# Designing a minibinder against a bacterial PIN-domain toxin

The target is the PIN-domain toxin of a bacterial toxin-antitoxin system.

Target sequence: MIDLVLDANVALDWFLPSEVGIAYSAPLADAVSKGQVRFHVPLHFDVEVCGQLVKTHRRKPEPYSKKWLDTCLDTLDVLPVDTHAIGVNFKVLGDLASAYGLTVYDVPYFHLARMLGIPIASRDRGIIAACKSWNMVHWQPSV

Starting binder: MARRRRSRFEGMSYEELLEEFEESMEELEVIYEEKVEELEEEGNYELQEEVQESLIEFLELFKSALLALARRR

All structures and outcomes here are computed predictions, not laboratory measurements.

## Variant 1

Does p.Glu27Asp + p.Tyr32Phe + p.Leu61Gly retain less affinity than the starting binder?

Prediction: Yes, far less, so the starting design remains the current lead.

In the binder's first helix, Glu27 rests against target Lys67 and Thr71, while Tyr32 hydrogen-bonds to the backbone of target Trp14. On the second helix, Leu61 fills a hydrophobic patch formed by target Trp14, Ala29, Val32 and Pro80. The variant cannot be placed reliably. Phenylalanine lacks the bonding hydroxyl, and glycine removes a side chain and tends to destabilize helices, so either could contribute.

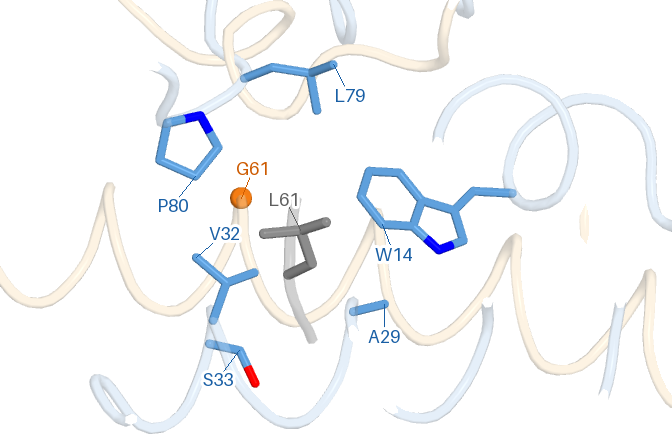
p.Leu61Gly overlaid on the earlier pose near Trp14, Ala29, Val32 and Pro80, with the old side chain gray, the new residue orange and the target blue. Dashes in these pictures mark polar contacts in a single prediction; the text follows the consensus of the predictions, so the two can differ.

## Variant 2

With p.Lys35Ile + p.Leu61Ile, would the complex be more or less stable?

Prediction: Much less stable.

First-helix Lys35 only grazes the target, whereas Ile35 meets target Pro63 and Tyr64. Binder Ile61 trades target Pro80 for Thr75 and Leu79. The binder shifts, and its Ile31 loses target Pro17 and Tyr64. Isoleucine branches close to the backbone and may fit the position 61 patch poorly, though either mutation could drive the shift.

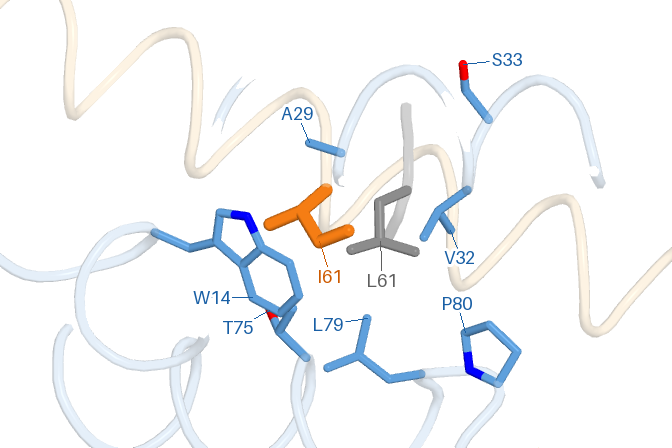
p.Leu61Ile with target Trp14, Ala29, Val32, Thr75, Leu79 and Pro80.

## Variant 3

Is binding diminished in p.Arg3Ile + p.Glu42Leu?

Prediction: Yes, greatly.

Arg3, in the binder's N-terminal loop, brushes target Thr83. First-helix Glu42 lies near the like-charged target Glu19. Removing that repulsion might be expected to help, yet no dependable pose emerges. The old contacts do not explain this result.

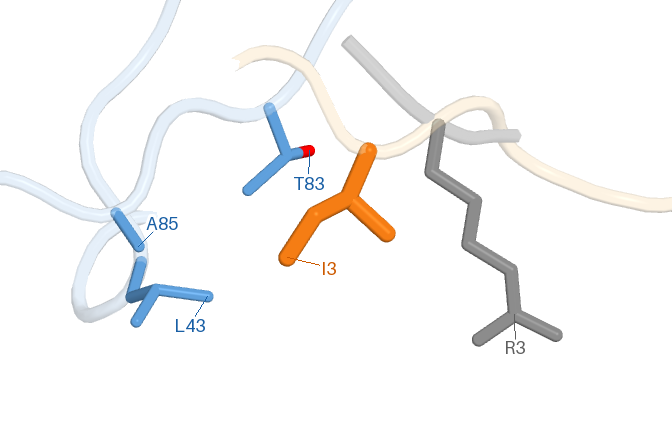
p.Arg3Ile with target Leu43, Thr83 and Ala85.

## Variant 4

Does p.Glu27Gln + p.Val51Trp sacrifice binding strength?

Prediction: Yes, strength is sacrificed.

Binder Gln27 keeps no stable contact where glutamate met target Lys67 and Thr71. On the second helix, Val51 touches target Ile22, but Trp51 lies against Pro63 and Tyr64 instead. The pose moves, and binder Ile31 loses target Pro17, Tyr64 and Trp68. The bulky tryptophan may displace the first helix, and neutral glutamine gives up any charge attraction to Lys67.

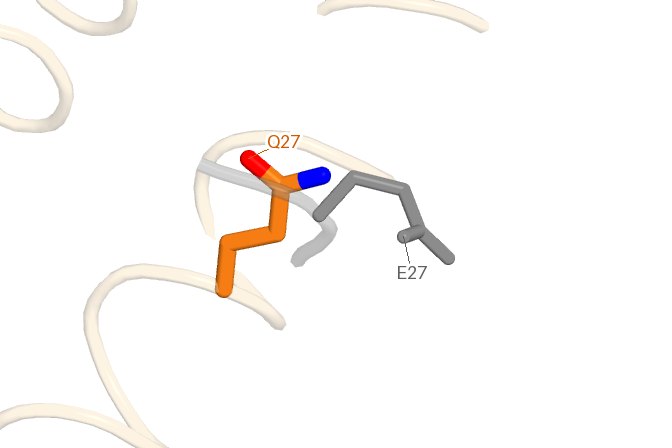
p.Glu27Gln with the old binder overlaid on the new pose and no target residue near enough to draw.

## Variant 5

Hypothetically, would p.Arg8Lys + p.Leu61Met make binding worse or better?

Prediction: Better. This becomes the current lead, and both mutations carry forward.

In the binder's loop, Lys8 preserves arginine's salt bridge to target Asp74, and neighboring Ser7 gains target Asp77. Binder Met61 touches the same Trp14, Ala29, Val32 and Pro80 patch as leucine. Its flexible, unbranched chain may settle there more comfortably, but the two mutations' effects cannot be separated.

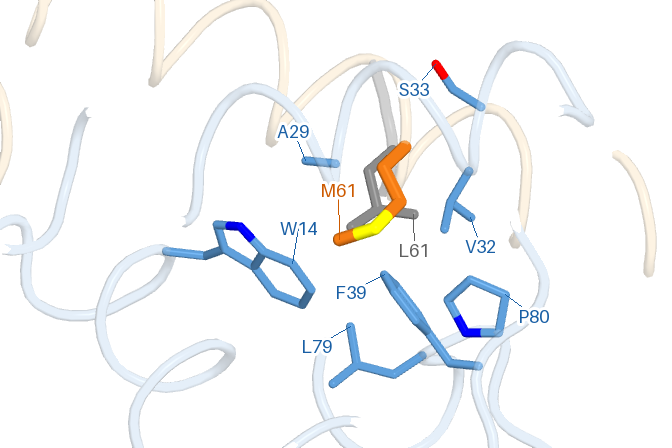
p.Leu61Met with target Trp14, Ala29, Val32 and Pro80.

## Variant 6

Is p.Tyr32Phe + p.Glu57Leu a stronger binder?

Prediction: No, it is far weaker.

Binder Phe32 still touches target Pro17 but cannot hydrogen-bond to the Trp14 backbone. Second-helix Leu57 keeps glutamate's contacts with target Ala26 and Asp30 without the charge repulsion. Meanwhile, binder Phe58 loses target Phe15 and Thr75, and Met61 loses Pro80. Variant 1 also carries Phe32, which suggests that the tyrosine hydroxyl helps position the binder.

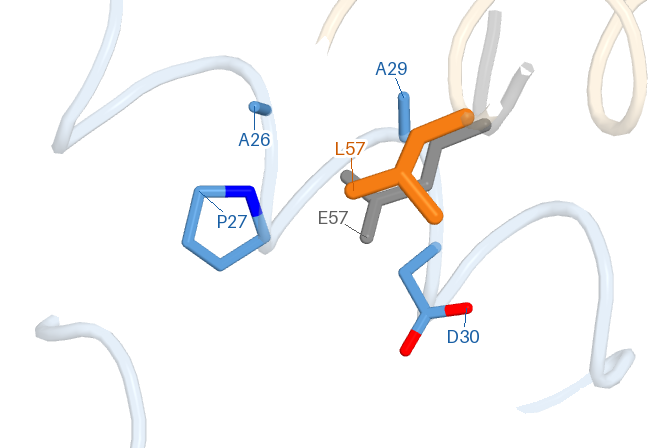
p.Glu57Leu with target Ala26, Pro27, Ala29 and Asp30.

## Variant 7

Does p.Lys8Asn + p.Ile31Val + p.Ser54Phe retain less affinity than the current lead?

Prediction: Yes, much less.

Binder Asn8 reduces the salt bridge with target Asp74 to a hydrogen bond. First-helix Ile31 nestles among target Pro17, Pro63, Tyr64 and Trp68, and the shorter valine no longer reaches Pro63. Second-helix Ser54 touches target Ile22, while Phe54 also spreads onto Asp13, Trp14, Pro17, Ser25 and Ala26. That wider reach may amount to crowding, or simply fail to offset the losses.

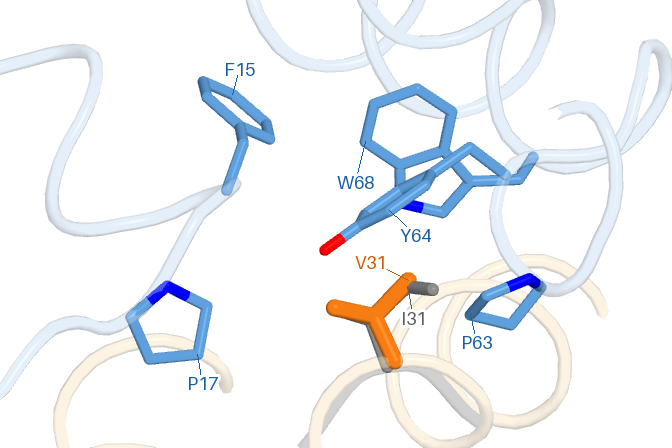
p.Ile31Val with target Pro17, Pro63, Tyr64 and Trp68.

## Variant 8

Would p.Glu34Asn + p.Glu42Met + p.Leu47Phe make the complex more or less stable?

Prediction: Far less stable.

In the current lead, first-helix Glu34 touches target Pro63, while Glu42 and second-helix Leu47 flank target Glu19. The variant has no trustworthy pose, so its contacts offer no explanation. As in variant 3, a hydrophobic replacement for Glu42 brings no evident benefit.

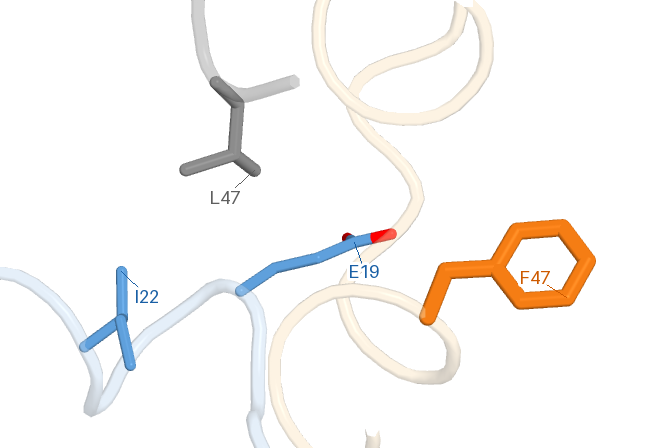
p.Leu47Phe overlaid on the earlier pose beside target Glu19 and Ile22.

## Variant 9

Is binding diminished in p.Glu27Lys + p.Phe58Asn?

Prediction: Yes, severely.

No reliable binding position is found. Binder Glu27 lies against target Lys67, so lysine would bring like charges together. Second-helix Phe58 lies against target Trp14, Phe15 and Thr75, a largely nonpolar surface that small, polar asparagine would cover poorly. Either change could account for the loss.

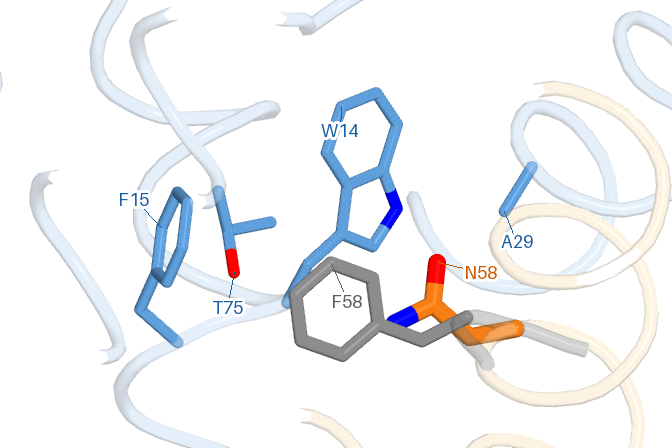
p.Phe58Asn overlaid on the earlier pose with target Trp14, Phe15 and Thr75.

## Variant 10

Does p.Phe58Leu + p.Leu66Ile sacrifice binding strength?

Prediction: Yes, a great deal.

Binder Leu58 keeps target Trp14 and Phe15 but falls short of Thr75, and Met61 loses target Pro80. Farther along the second helix, Ile66 touches target Val78 just as leucine does. The contact losses point toward position 58, where hydrophobicity without the ring's reach may be insufficient.

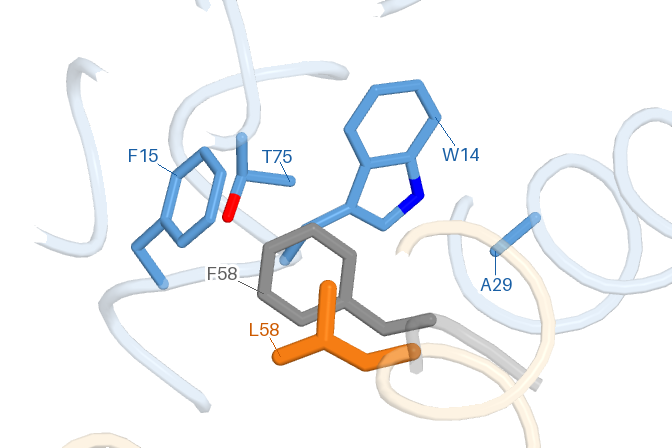
p.Phe58Leu with target Trp14, Phe15, Ala29 and Thr75.

## Variant 11

Hypothetically, would p.Met1His + p.Arg6His + p.Phe62Met make binding worse or better?

Prediction: Worse.

Binder loop positions 1 and 6 only skim the target, before and after mutation. Second-helix Phe62 spans target Thr75 and Val78, whereas Met62 keeps only Thr75. Although binder Ala65 gains target Pro80, losing the broad ring against Val78 is the likeliest cost.

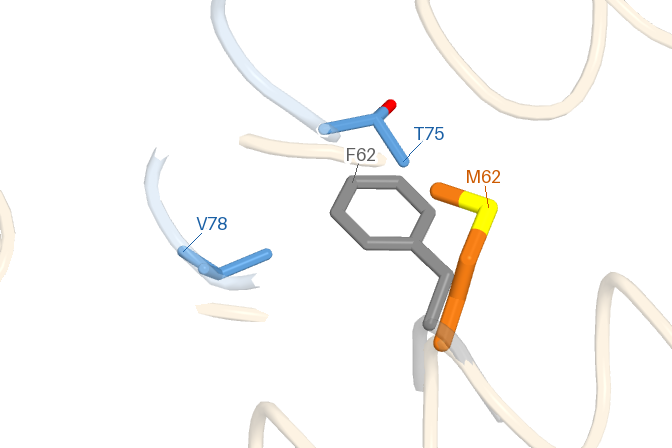
p.Phe62Met with target Thr75 and Val78.

## Variant 12

Is p.Glu10Asp + p.Glu27Asp + p.Glu57Lys a stronger binder?

Prediction: Yes, stronger. It becomes the current lead, and all three mutations carry forward.

Binder loop position 10 has no lasting target contact in either form. Asp27 adds a salt bridge to target Lys67 and a hydrogen bond to Thr71, and neighboring Leu28 gains target Cys72. Binder Lys57 still touches target Ala26 and Asp30, now with a complementary charge, though no salt bridge appears.

Better polar pairing plausibly explains the gain, but no mutation is isolated. Asp27 also appears in variant 1, where its companions may have masked any benefit.

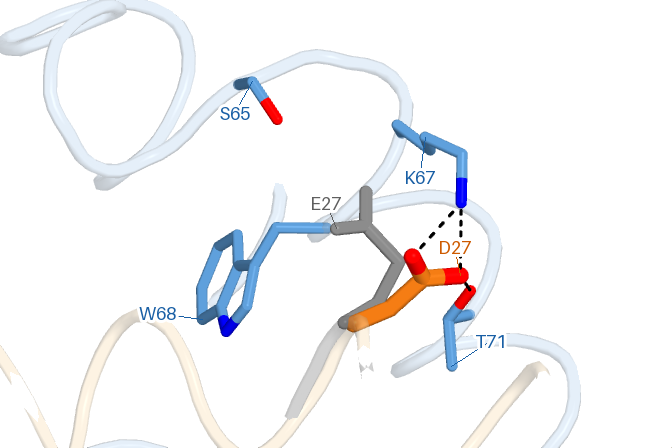
p.Glu27Asp with target Ser65, Lys67, Trp68 and Thr71.

## Variant 13

Does p.Glu60Pro + p.Met61Leu + p.Leu69Met retain less affinity than the current lead?

Prediction: Yes, far less.

All three positions lie on the binder's second helix, and the variant has no credible pose. Glu60 and Leu69 only graze target Ser33 and Val78, respectively, and leucine at 61 is compatible with the starting complex. Proline is the main suspect because it breaks helical hydrogen bonding amid the interface residues 58, 61 and 62.

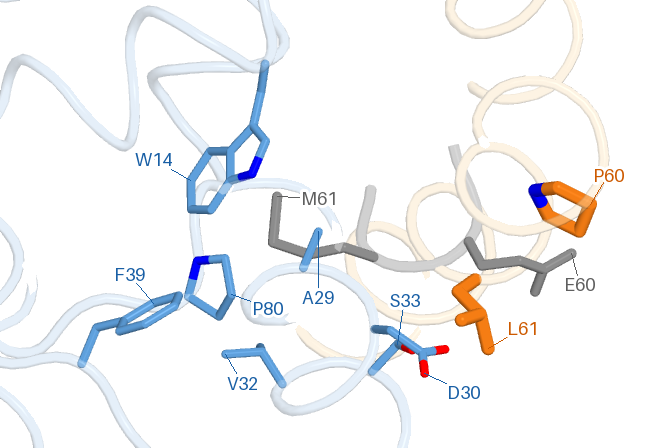
p.Met61Leu + p.Glu60Pro overlaid on the earlier pose with target Trp14, Ala29, Val32, Ser33 and Pro80.

## Variant 14

With p.Glu50Leu + p.Lys57Leu + p.Phe58Leu, would the complex be more or less stable?

Prediction: Less stable.

Second-helix Leu50 engages target Ile22, which glutamate hardly reaches, and Ala23. Binder Leu57 keeps target Ala26 and Asp30 but offers no positive charge. Leu58 again misses target Thr75, and binder Asp27 loses its salt bridge to target Lys67. The added hydrophobic contacts apparently do not repay these losses.

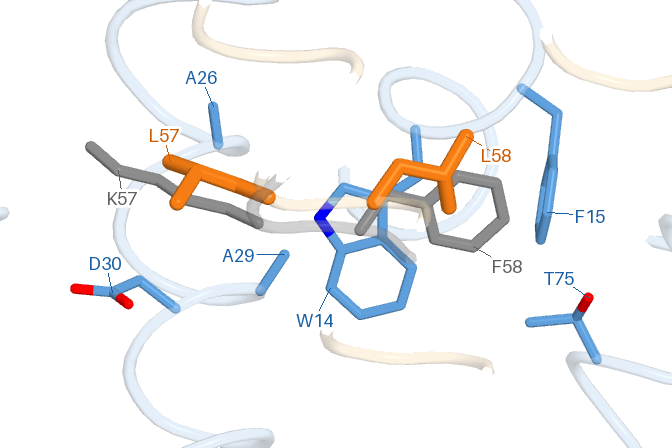
p.Lys57Leu + p.Phe58Leu with target Trp14, Phe15, Ala26, Asp30 and Thr75.

## Variant 15

Is binding diminished in p.Phe9Glu + p.Leu47Phe?

Prediction: Yes, sharply.

Binder loop residue Phe9 rests on target Asp74 and Val78, and Leu47 on target Glu19 and Ile22. Neither replacement holds a consistent contact, and the binder adopts a different pose. Glu9 may be repelled by Asp74, while Phe47, also present in variant 8, may be too bulky.

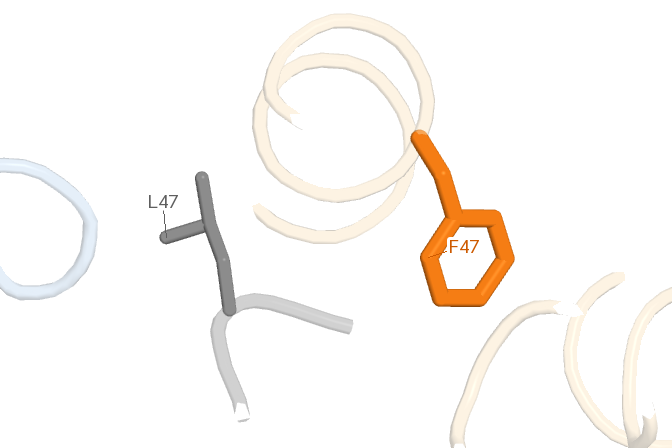
p.Leu47Phe with the old binder overlaid on the new pose and no target residue within drawing range.

## Variant 16

Does p.Ala2Gln + p.Phe58Tyr + p.Glu60Asp sacrifice binding strength?

Prediction: Yes, heavily.

Binder Gln2 gives up alanine's loop contacts with target Asp82 and Thr83, while position 60 still just brushes target Ser33. Tyr58 keeps target Trp14 but leaves Phe15 and Thr75 for Asp13, Ser25, Ala26 and Ala29. Binder Asp27 and Leu28 both lose target Thr71. The added hydroxyl may redirect the ring and unsettle the neighboring helix.

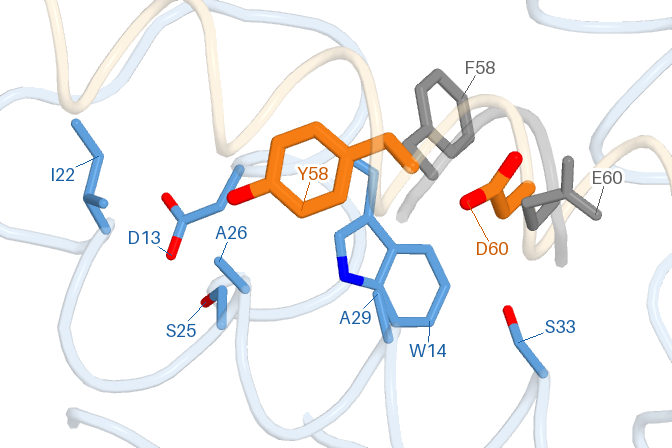
p.Phe58Tyr + p.Glu60Asp with target Asp13, Trp14, Ser25, Ala26, Ala29 and Ser33.

## Variant 17

Hypothetically, would p.Phe58Tyr + p.Leu69Ala make binding worse or better?

Prediction: Much worse.

Binder Ala69 loses leucine's marginal contact with target Val78. Tyr58 again abandons target Phe15 and Thr75 for Ser25, Ala26 and Ala29, and binder Asp27 loses both Thr71 and its Lys67 salt bridge. A similar rearrangement with different companion mutations strengthens the case against tyrosine here.

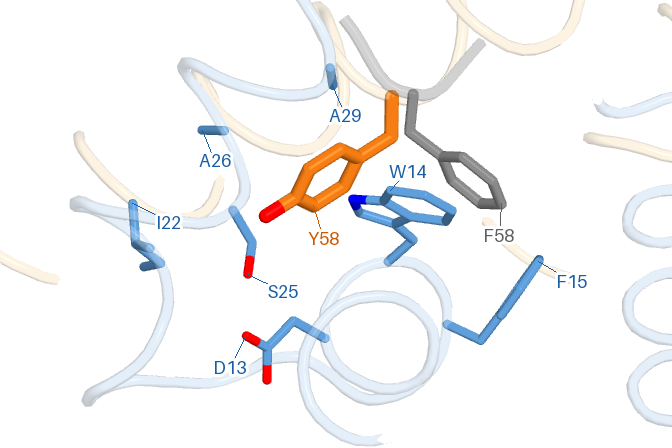
p.Phe58Tyr with target Trp14, Phe15, Ser25, Ala26 and Ala29.

## What this target wants from a binder

The best design is variant 12, carrying p.Arg8Lys + p.Glu10Asp + p.Glu27Asp + p.Glu57Lys + p.Leu61Met. It is predicted to bind better than the starting design, with a confidently modelled interface.

Final binder: MARRRRSKFDGMSYEELLEEFEESMEDLEVIYEEKVEELEEEGNYELQEEVQESLIKFLEMFKSALLALARRR

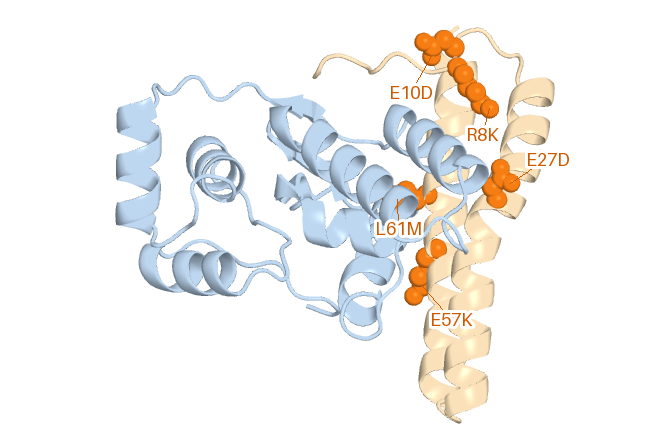
The final complex, with the target pale blue, the binder pale orange and side chains that differ from the start as orange spheres.

Every variant combines mutations, so preferences at individual positions are inferences.

On the binder's second helix, the predictions favor a closely fitted hydrophobic face: Phe58 against target Trp14, Phe15 and Thr75, Met61 in the Trp14, Ala29, Val32 and Pro80 patch, and Phe62 across Thr75 and Val78. Every variant that replaces Phe58 fares worse, whether the replacement is smaller, polar or aromatic.

On the first helix, they favor Ile31 among target Pro17, Pro63, Tyr64 and Trp68, and Tyr32 with its hydroxyl bonded to the Trp14 backbone. Around this core, they favor complementary charges, with binder Asp27 at target Lys67, Lys57 near Asp30 and Lys8 at Asp74. Binder Phe9 helps cover target Val78.

The predictions disfavor proline or glycine within the second helix's binding face, large aromatics at binder positions 47, 51 and 54, and charges that match those of nearby target residues at positions 9 and 27. New contacts tend not to help when established ones are lost along the way.